Tuning an antibody interface against an HTH arsR-type domain-containing protein

Charged groups are costly to bury without a partner, while nonpolar patches need close-fitting cover. This site on an HTH arsR-type domain-containing protein poses both problems, with glutamates and glutamines lying beside alanine, valine and leucine.

Target sequence: MTTEELRQHAGEATRLLKALANESRLMIMCNLAEGEMTVGQLNGVIPLSQSALSQHLALLRRDGLVKTRREAQTIYYSLIEGPASQVIQILHDIYCPSLG

Starting antibody Fv: VH: QITLKESGPTLVKPTQTLTLTCTVSGFSLTEYNVHWIRQPPGKALEWLGVILWFGSKRYNAAFMSRLTITKDNSKNQVVLTMNNMDPVDTATYYCARLAPGTRAFGYWGQGTLVTVSS VL: DIQMTQSPSSLSASVGDRVTITCKASQDILFLLAWYQQKPGKAPKLLIYDASTRHTGVPDRFSGSGYGTDFTFTISSLQPEDIATYFCQQGIIGSRTFGQGTKLEIK

Folding the sequences together gives this model.
């Protein structure tokens, strides 16, 4: 691995860590690890205003960390498999060992 | 159609290791988590643990020292391994999956009774 | 661990009766409670999730209510096929626990 390749990988990792470095976004990711949820269901378990929650979900979706599916008039959010889900896996193992 | 089915030995001797396999159909192990739950005769259900779709595992603290859950996505199999079995571990063992968009178990295997006895 | 305590442990009622079962959680579980029906030798069947939402295909006579720690399950008009054990389950992040069950019999 060249020094330039290491710098590029460090940049990608930093961007990922910045996307995850927020208590509200970590709570969203941890909840979605158990399975897909609607905004209403997420709002029922995360103490945020609906507008603040929607802003965090939009950021996570823009960064490719969550995805949506539509069933009739209902939108379900879920995690996208990738580096972020692996980081969430490690954090779950350290801080949330009984998360189902 | 979504199905789960438990298979493995029905009789295990004390101190032996139990290995149960859950074979799933109608959904992908890369998209859905699979849970293990047991029920001792005449008693409440006990949640044992889960393997997440991205490979993470979570165990009930009461069992985590002797419990391992693994999976093979291509074979549609989830495997429960429980070491050092004791007669108190006699139970019907289920694998289960959440109903979509819920935290409740909408899909269950038929269960397999495992008796731990000399 | 969050303990789930059901009342009563058993009950007997006539066809057409209204049946009520309660479940108490040892800690606040918000709305994250499910109710199951289990017949002898069978796997549990999901009836109610999120405290009050009926699962697909569940008859209207089954309902649930509650929030926080106190939850109620009701069969509005008992039918002969409702003989079973009923139990609750909490689904808060980090743990899963089940109530001990209520055996329901028809007089």

All structures and binding outcomes here were computed, and none rests on an experimental measurement. Residues are numbered sequentially along each chain, not by an antibody scheme. Each candidate was made from and compared with the current lead, initially the starting antibody.

The first candidate carried light-chain Arg96→Lys in CDR-L3, where arginine formed a salt bridge with target Glu34. Predicted binding was about the same, and the edit was set aside. Lysine kept the bridge, suggesting that either cation could serve, and new hydrogen bonds elsewhere brought no clear benefit.

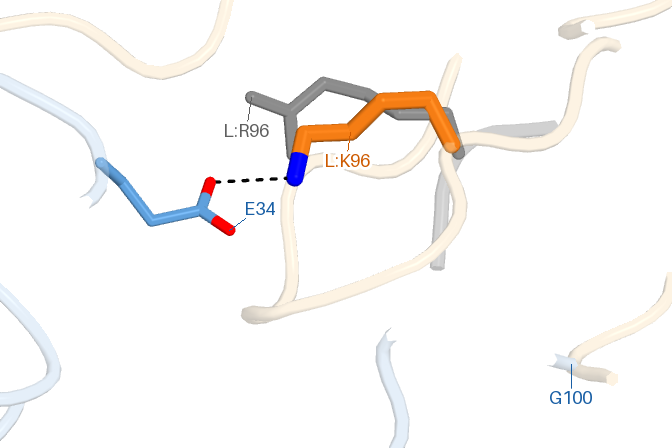
Light-chain Arg96→Lys near target Glu34 and Gly100, with the old side chain gray, the new one orange and target residues blue. Throughout, dashed lines are the polar contacts of just the one model drawn; the description keeps to bonds found in a majority of the models.

Light-chain Ser95→Thr altered a CDR-L3 residue that grazed target Ser98. The modelled interface was no better or worse, so serine stayed. Threonine found no lasting contact, and its extra methyl group apparently had little to offer.

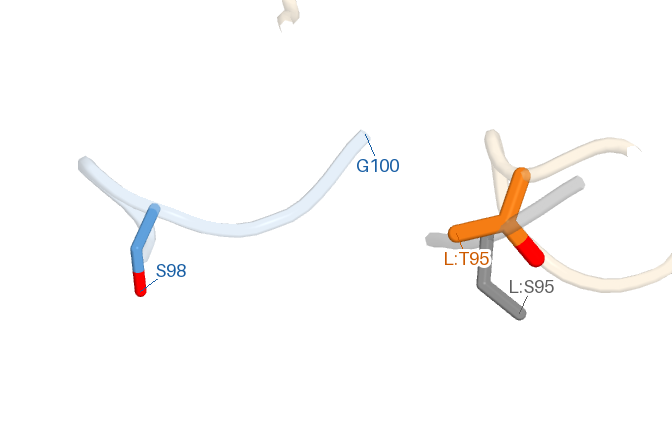
Light-chain Ser95→Thr near target Ser98 and Gly100.

In the same loop, light-chain Gly91→Asn added a side chain where there had been no stable target contact. Expected affinity held level, and the edit was dropped. Asparagine did not engage the target either, although contacts shifted around heavy-chain Trp53 and Phe54.

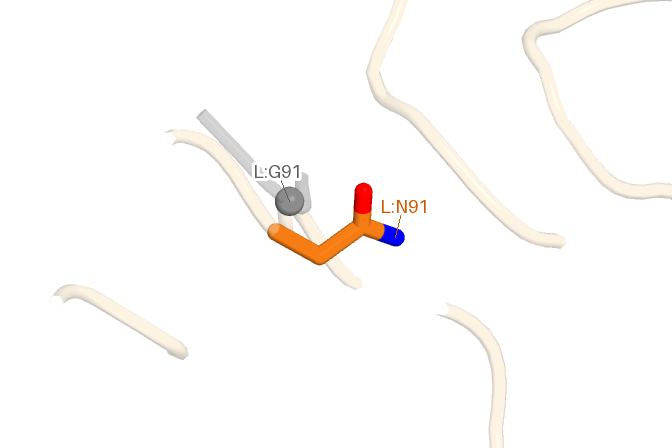
Light-chain Gly91→Asn, with no target residue close enough to draw.

Heavy-chain Ser56→Gly/light-chain Leu32→Ala trimmed a CDR-H2 residue resting on target Gln89 and a CDR-L1 residue resting on target Val45. Predicted binding was essentially unchanged, and neither edit was kept. Both contacts faded, while heavy-chain Leu52 met target Ala33 and light-chain Leu30 met target Gly44, perhaps in compensation.

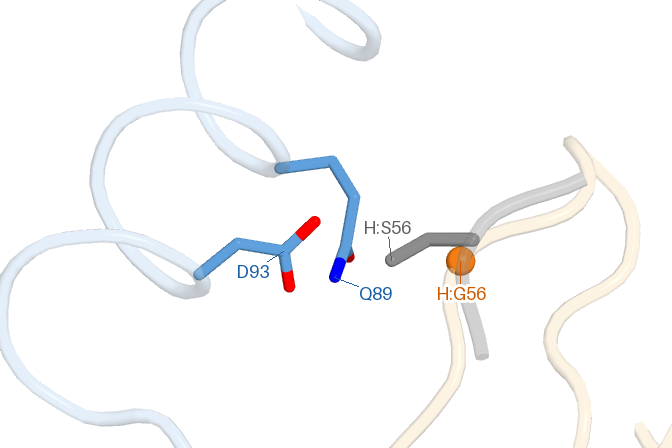
Heavy-chain Ser56→Gly near target Gln89 and Asp93.

Next came light-chain Leu30→Lys/Ile92→Met. The leucine, in CDR-L1, lay against target Val45, while the isoleucine, in CDR-L3, had no consistent partner. Predicted binding was stronger, and this candidate became the current lead. Lysine only brushed target Gly44 and Val45, and methionine made no persistent contact, so the contacts did not explain the gain. Positive charge may have suited this glutamate-bearing site, but neither edit could be credited alone.

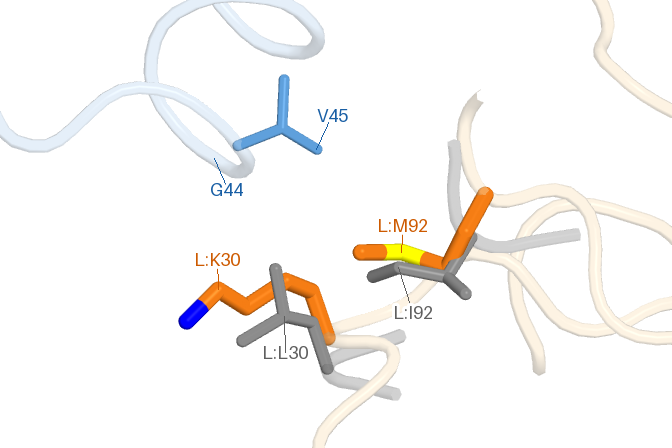
Light-chain Leu30→Lys/Ile92→Met with target Gly44 and Val45.

Heavy-chain Trp53→Phe changed a CDR-H2 ring that lay across target Leu79, Ile80 and Glu81. The modelled interface improved, and the edit joined the current lead. Phenylalanine still covered target Leu79 and Glu81 but no longer Ile80. The smaller ring may have fitted more comfortably while preserving a flat, nonpolar face.

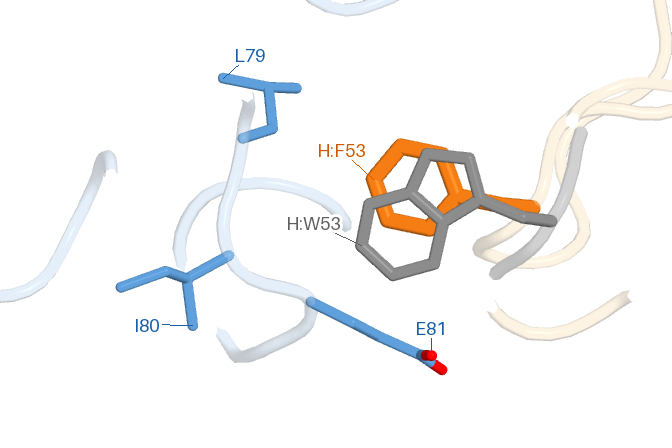
Heavy-chain Trp53→Phe beside target Leu79, Ile80 and Glu81.

In CDR-H1, heavy-chain Asn33→Lys replaced an amide hydrogen-bonded to the backbone of target Ala33. Predicted binding was far weaker, and asparagine stayed. Lysine preserved that bond, but heavy-chain Phe53 lost target Leu79, and heavy-chain Phe54 moved from target Ala33 and Ser85 toward Gly82 and Gln86. A long, charged side chain probably disturbed the seating of these rings.

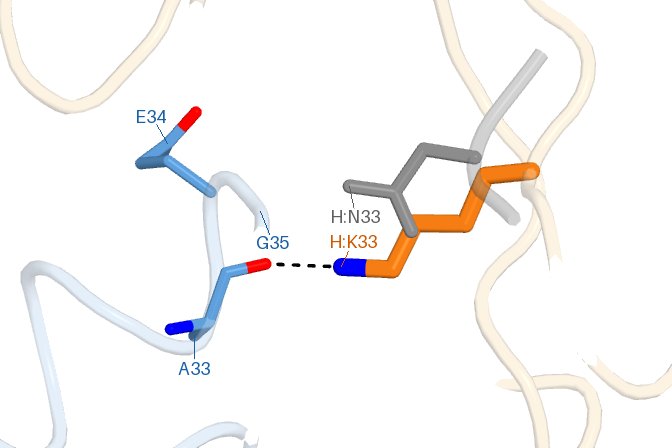
Heavy-chain Asn33→Lys near target Ala33, Glu34 and Gly35.

Another candidate combined heavy-chain Arg58→Tyr/light-chain Gly94→Leu. The CDR-H2 arginine formed a salt bridge with target Glu34 and leaned on target His92 and Gly100, while the CDR-L3 glycine skimmed target Glu34 and Leu99. The pair was expected to reduce affinity and was discarded. Tyrosine hydrogen-bonded to target His92 and reached Pro97, and leucine pressed against target Glu34. However, the arginine's bridge vanished, and light-chain Ile93 lost target Cys30 and Asn31. Lost charge pairing or crowding of the loop could have been responsible.

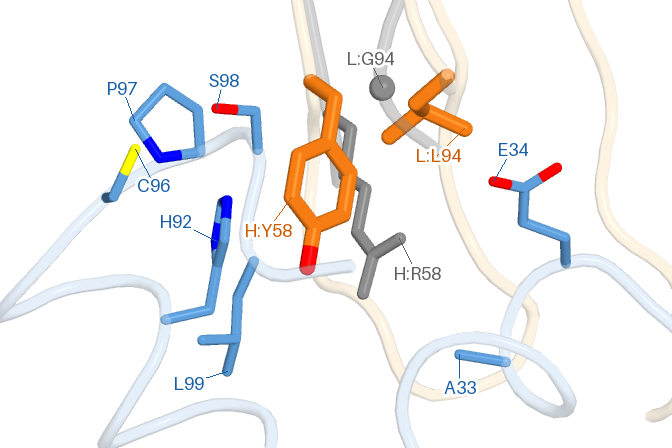
Heavy-chain Arg58→Tyr/light-chain Gly94→Leu with target residues including Glu34, His92, Pro97 and Leu99.

Light-chain Phe31→Val exchanged a CDR-L1 ring that covered target Gln41, Gly44 and Val45. The modelled interface deteriorated, so phenylalanine remained. Valine scarcely reached target Gly44, and light-chain Asp50 lost its hydrogen bond to target Gln41. Glycine leaves a helix surface open to a broad ring, and valine was probably too short to cover it.

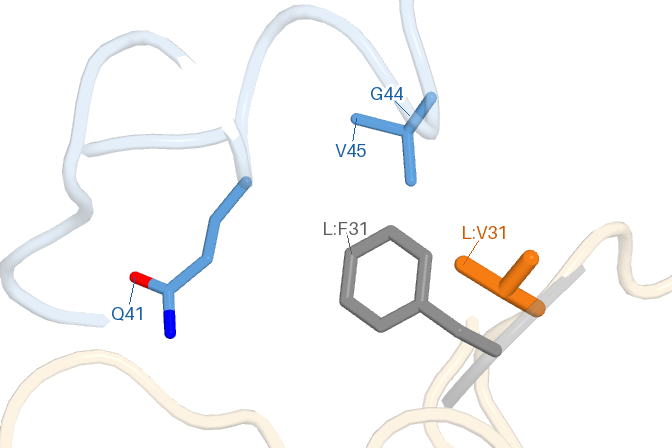
Light-chain Phe31→Val beside target Gln41, Gly44 and Val45.

Light-chain Arg96→Lys was then tried again, with arginine still bridging to target Glu34. This time it was expected to enhance affinity, and it entered the current lead. Lysine held the bridge, while heavy-chain Arg58 traded its own bridge to that glutamate for a hydrogen bond to target Gln89. Heavy-chain framework residue Ala61 also met target Ser98. Since the same edit had earlier been neutral, its value seemed to depend on the edits adopted in between.

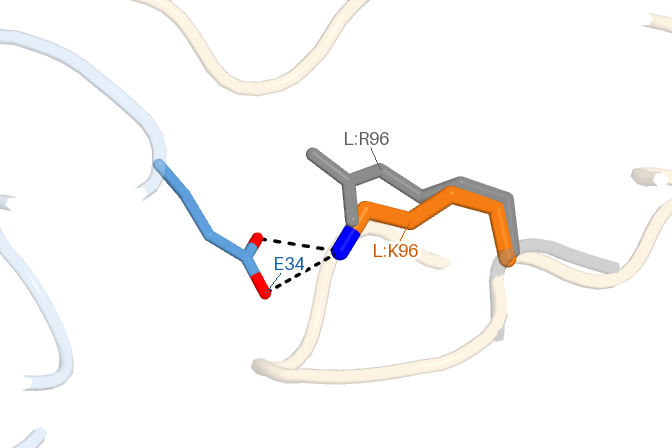
Light-chain Arg96→Lys beside target Glu34.

Light-chain Ile93→Thr changed a CDR-L3 residue nestled against target Cys30, Asn31 and Glu34. Weaker binding was predicted, and isoleucine was retained. Threonine made only glancing contact with target Glu34, and the antibody also lost contacts with target Ser98, Leu99 and Gly100. The smaller, more polar side chain probably filled this spot too poorly to support the surrounding interface.

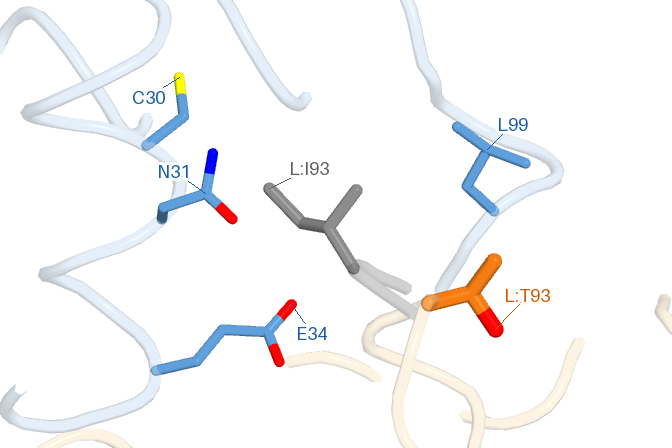
Light-chain Ile93→Thr near target Cys30, Asn31, Glu34 and Leu99.

Heavy-chain Phe53→Met revisited the ring lying on target Leu79 and Glu81. Predicted binding was weaker, and the current lead stood. Methionine merely brushed target Leu79, and contacts with target Ser98 and Leu99 were lost elsewhere. Together with the tryptophan comparison, this suggested that a compact, rigid ring mattered more than hydrophobicity alone.

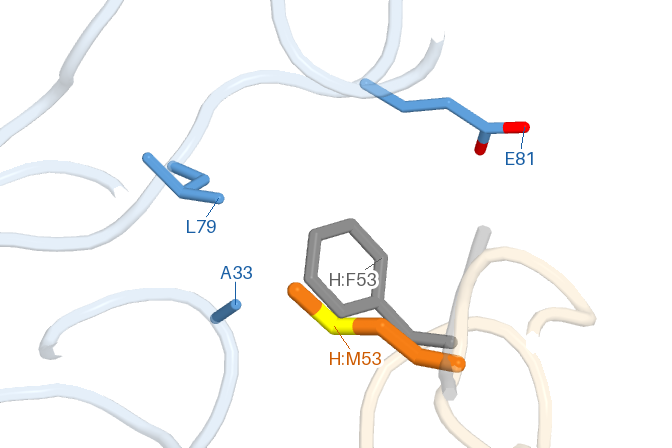
Heavy-chain Phe53→Met near target Ala33, Leu79 and Glu81.

Heavy-chain Asn33→Asp returned to the amide bonded to the backbone of target Ala33. Expected affinity hardly moved, and the edit was not adopted. Aspartate lost the bond and only grazed target Ala33 and Glu34, while heavy-chain Arg58 regained its bridge to target Glu34. Lysine had kept the bond yet fared far worse, so size appeared more important here than that hydrogen bond.

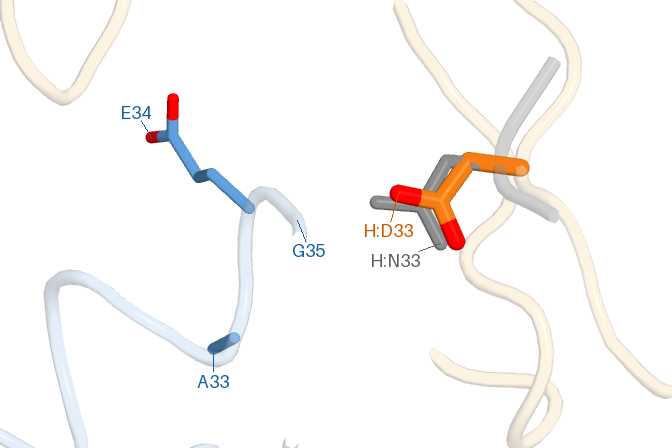
Heavy-chain Asn33→Asp near target Ala33, Glu34 and Gly35.

In CDR-H2, heavy-chain Phe54→Gln replaced a ring touching target Ala33, Glu81 and Ser85. Predicted binding was comparable, and phenylalanine stayed. Glutamine kept only the contact with target Glu81. The ring's other contacts apparently contributed little, or a polar side chain suited this partly polar patch well enough to offset them.

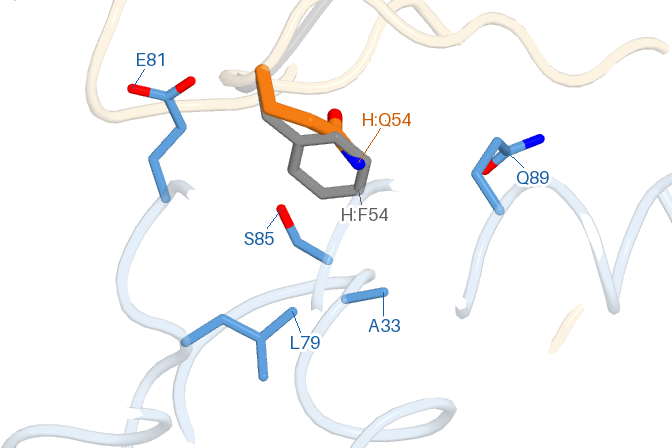
Heavy-chain Phe54→Gln with target residues including Ala33, Glu81 and Ser85.

Heavy-chain Pro100→Thr altered a CDR-H3 residue at the fringe of target Glu36 and Arg69. The modelled interface neither improved nor deteriorated, leaving the current lead in place. Threonine settled against target Glu36, but heavy-chain Gly101 lost its backbone hydrogen bond to that residue, plausibly an even trade.

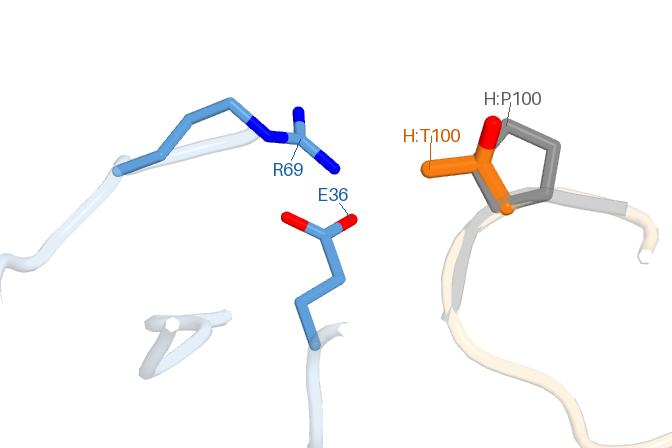
Heavy-chain Pro100→Thr near target Glu36 and Arg69.

Heavy-chain Pro100→Ser/Gly101→Lys changed that same proline together with the glycine whose backbone hydrogen-bonded to target Glu36 and Gln41. This combination was expected to reduce affinity and was not kept. Serine remained as peripheral as proline. Lysine reached target Tyr76 and kept the backbone bond to target Gln41 but not to Glu36, while heavy-chain Arg103 lost its hold on target Gly35. Glycine may have allowed a loop shape that lysine resisted, although the edits were not separated.

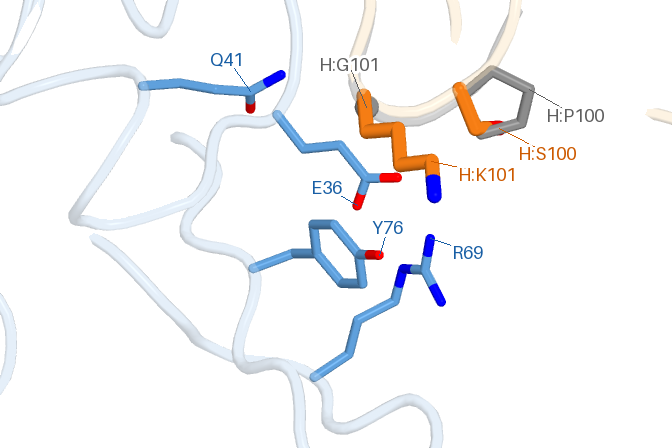
Heavy-chain Pro100→Ser/Gly101→Lys near target Glu36, Gln41, Arg69 and Tyr76.

Heavy-chain Gly101→Asn/light-chain Met92→Lys replaced the glycine bonded to target Glu36 and Gln41 and a methionine that now lightly touched target Glu34. The modelled interface deteriorated sharply, and both edits were rejected. Asparagine lay against target Glu36 and Tyr76 but kept its backbone bond only to target Gln41, and lysine found no steady partner. Heavy-chain Arg103 also lost its bond to the backbone of target Glu36. Distortion of CDR-H3 was again plausible, but the light-chain edit could have contributed.

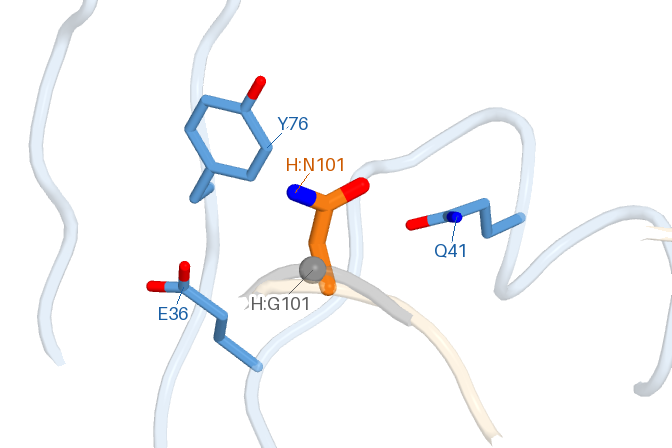
Heavy-chain Gly101→Asn near target Glu36, Gln41 and Tyr76.

The best design overall carried heavy-chain Trp53→Phe and light-chain Leu30→Lys/Ile92→Met/Arg96→Lys. Its predicted binding was far stronger than that of the starting antibody, and its interface was modelled with confidence.

Final sequence: VH: QITLKESGPTLVKPTQTLTLTCTVSGFSLTEYNVHWIRQPPGKALEWLGVILFFGSKRYNAAFMSRLTITKDNSKNQVVLTMNNMDPVDTATYYCARLAPGTRAFGYWGQGTLVTVSS VL: DIQMTQSPSSLSASVGDRVTITCKASQDIKFLLAWYQQKPGKAPKLLIYDASTRHTGVPDRFSGSGYGTDFTFTISSLQPEDIATYFCQQGMIGSKTFGQGTKLEIK

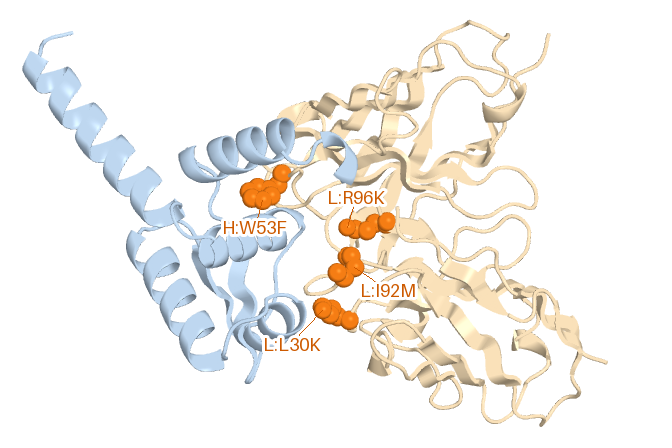
The whole final complex, with the target pale blue, the antibody pale orange and side chains that differ from the start as orange spheres.

For this target, the predictions favored well-shaped nonpolar side chains: a compact aromatic ring at heavy-chain 53 against target Leu79 and Glu81, a broad ring at light-chain 31 over target Gln41, Gly44 and Val45, and isoleucine at light-chain 93 against target Cys30, Asn31 and Glu34. Methionine, valine and threonine, respectively, weakened predicted binding there. Heavy-chain 54 was more forgiving, despite its contacts.

Among polar contacts, the favored design paired target Glu34 with a cation at light-chain 96, where lysine surpassed arginine only once the other adopted edits were present. It kept heavy-chain Arg58 against target Gln89 and His92, heavy-chain Gly101 bonded to target Glu36 and Gln41, and heavy-chain Arg103 bonded to the target backbone. Support for heavy-chain Arg58 and Gly101, as for light-chain Lys30 and Met92, came only from paired edits, and heavy-chain Arg103 was never varied. The predictions argued against a long cation at heavy-chain 33 and, less certainly, against adding side chains to the glycines at heavy-chain 101 and light-chain 94, where new contacts came with the loss of established ones.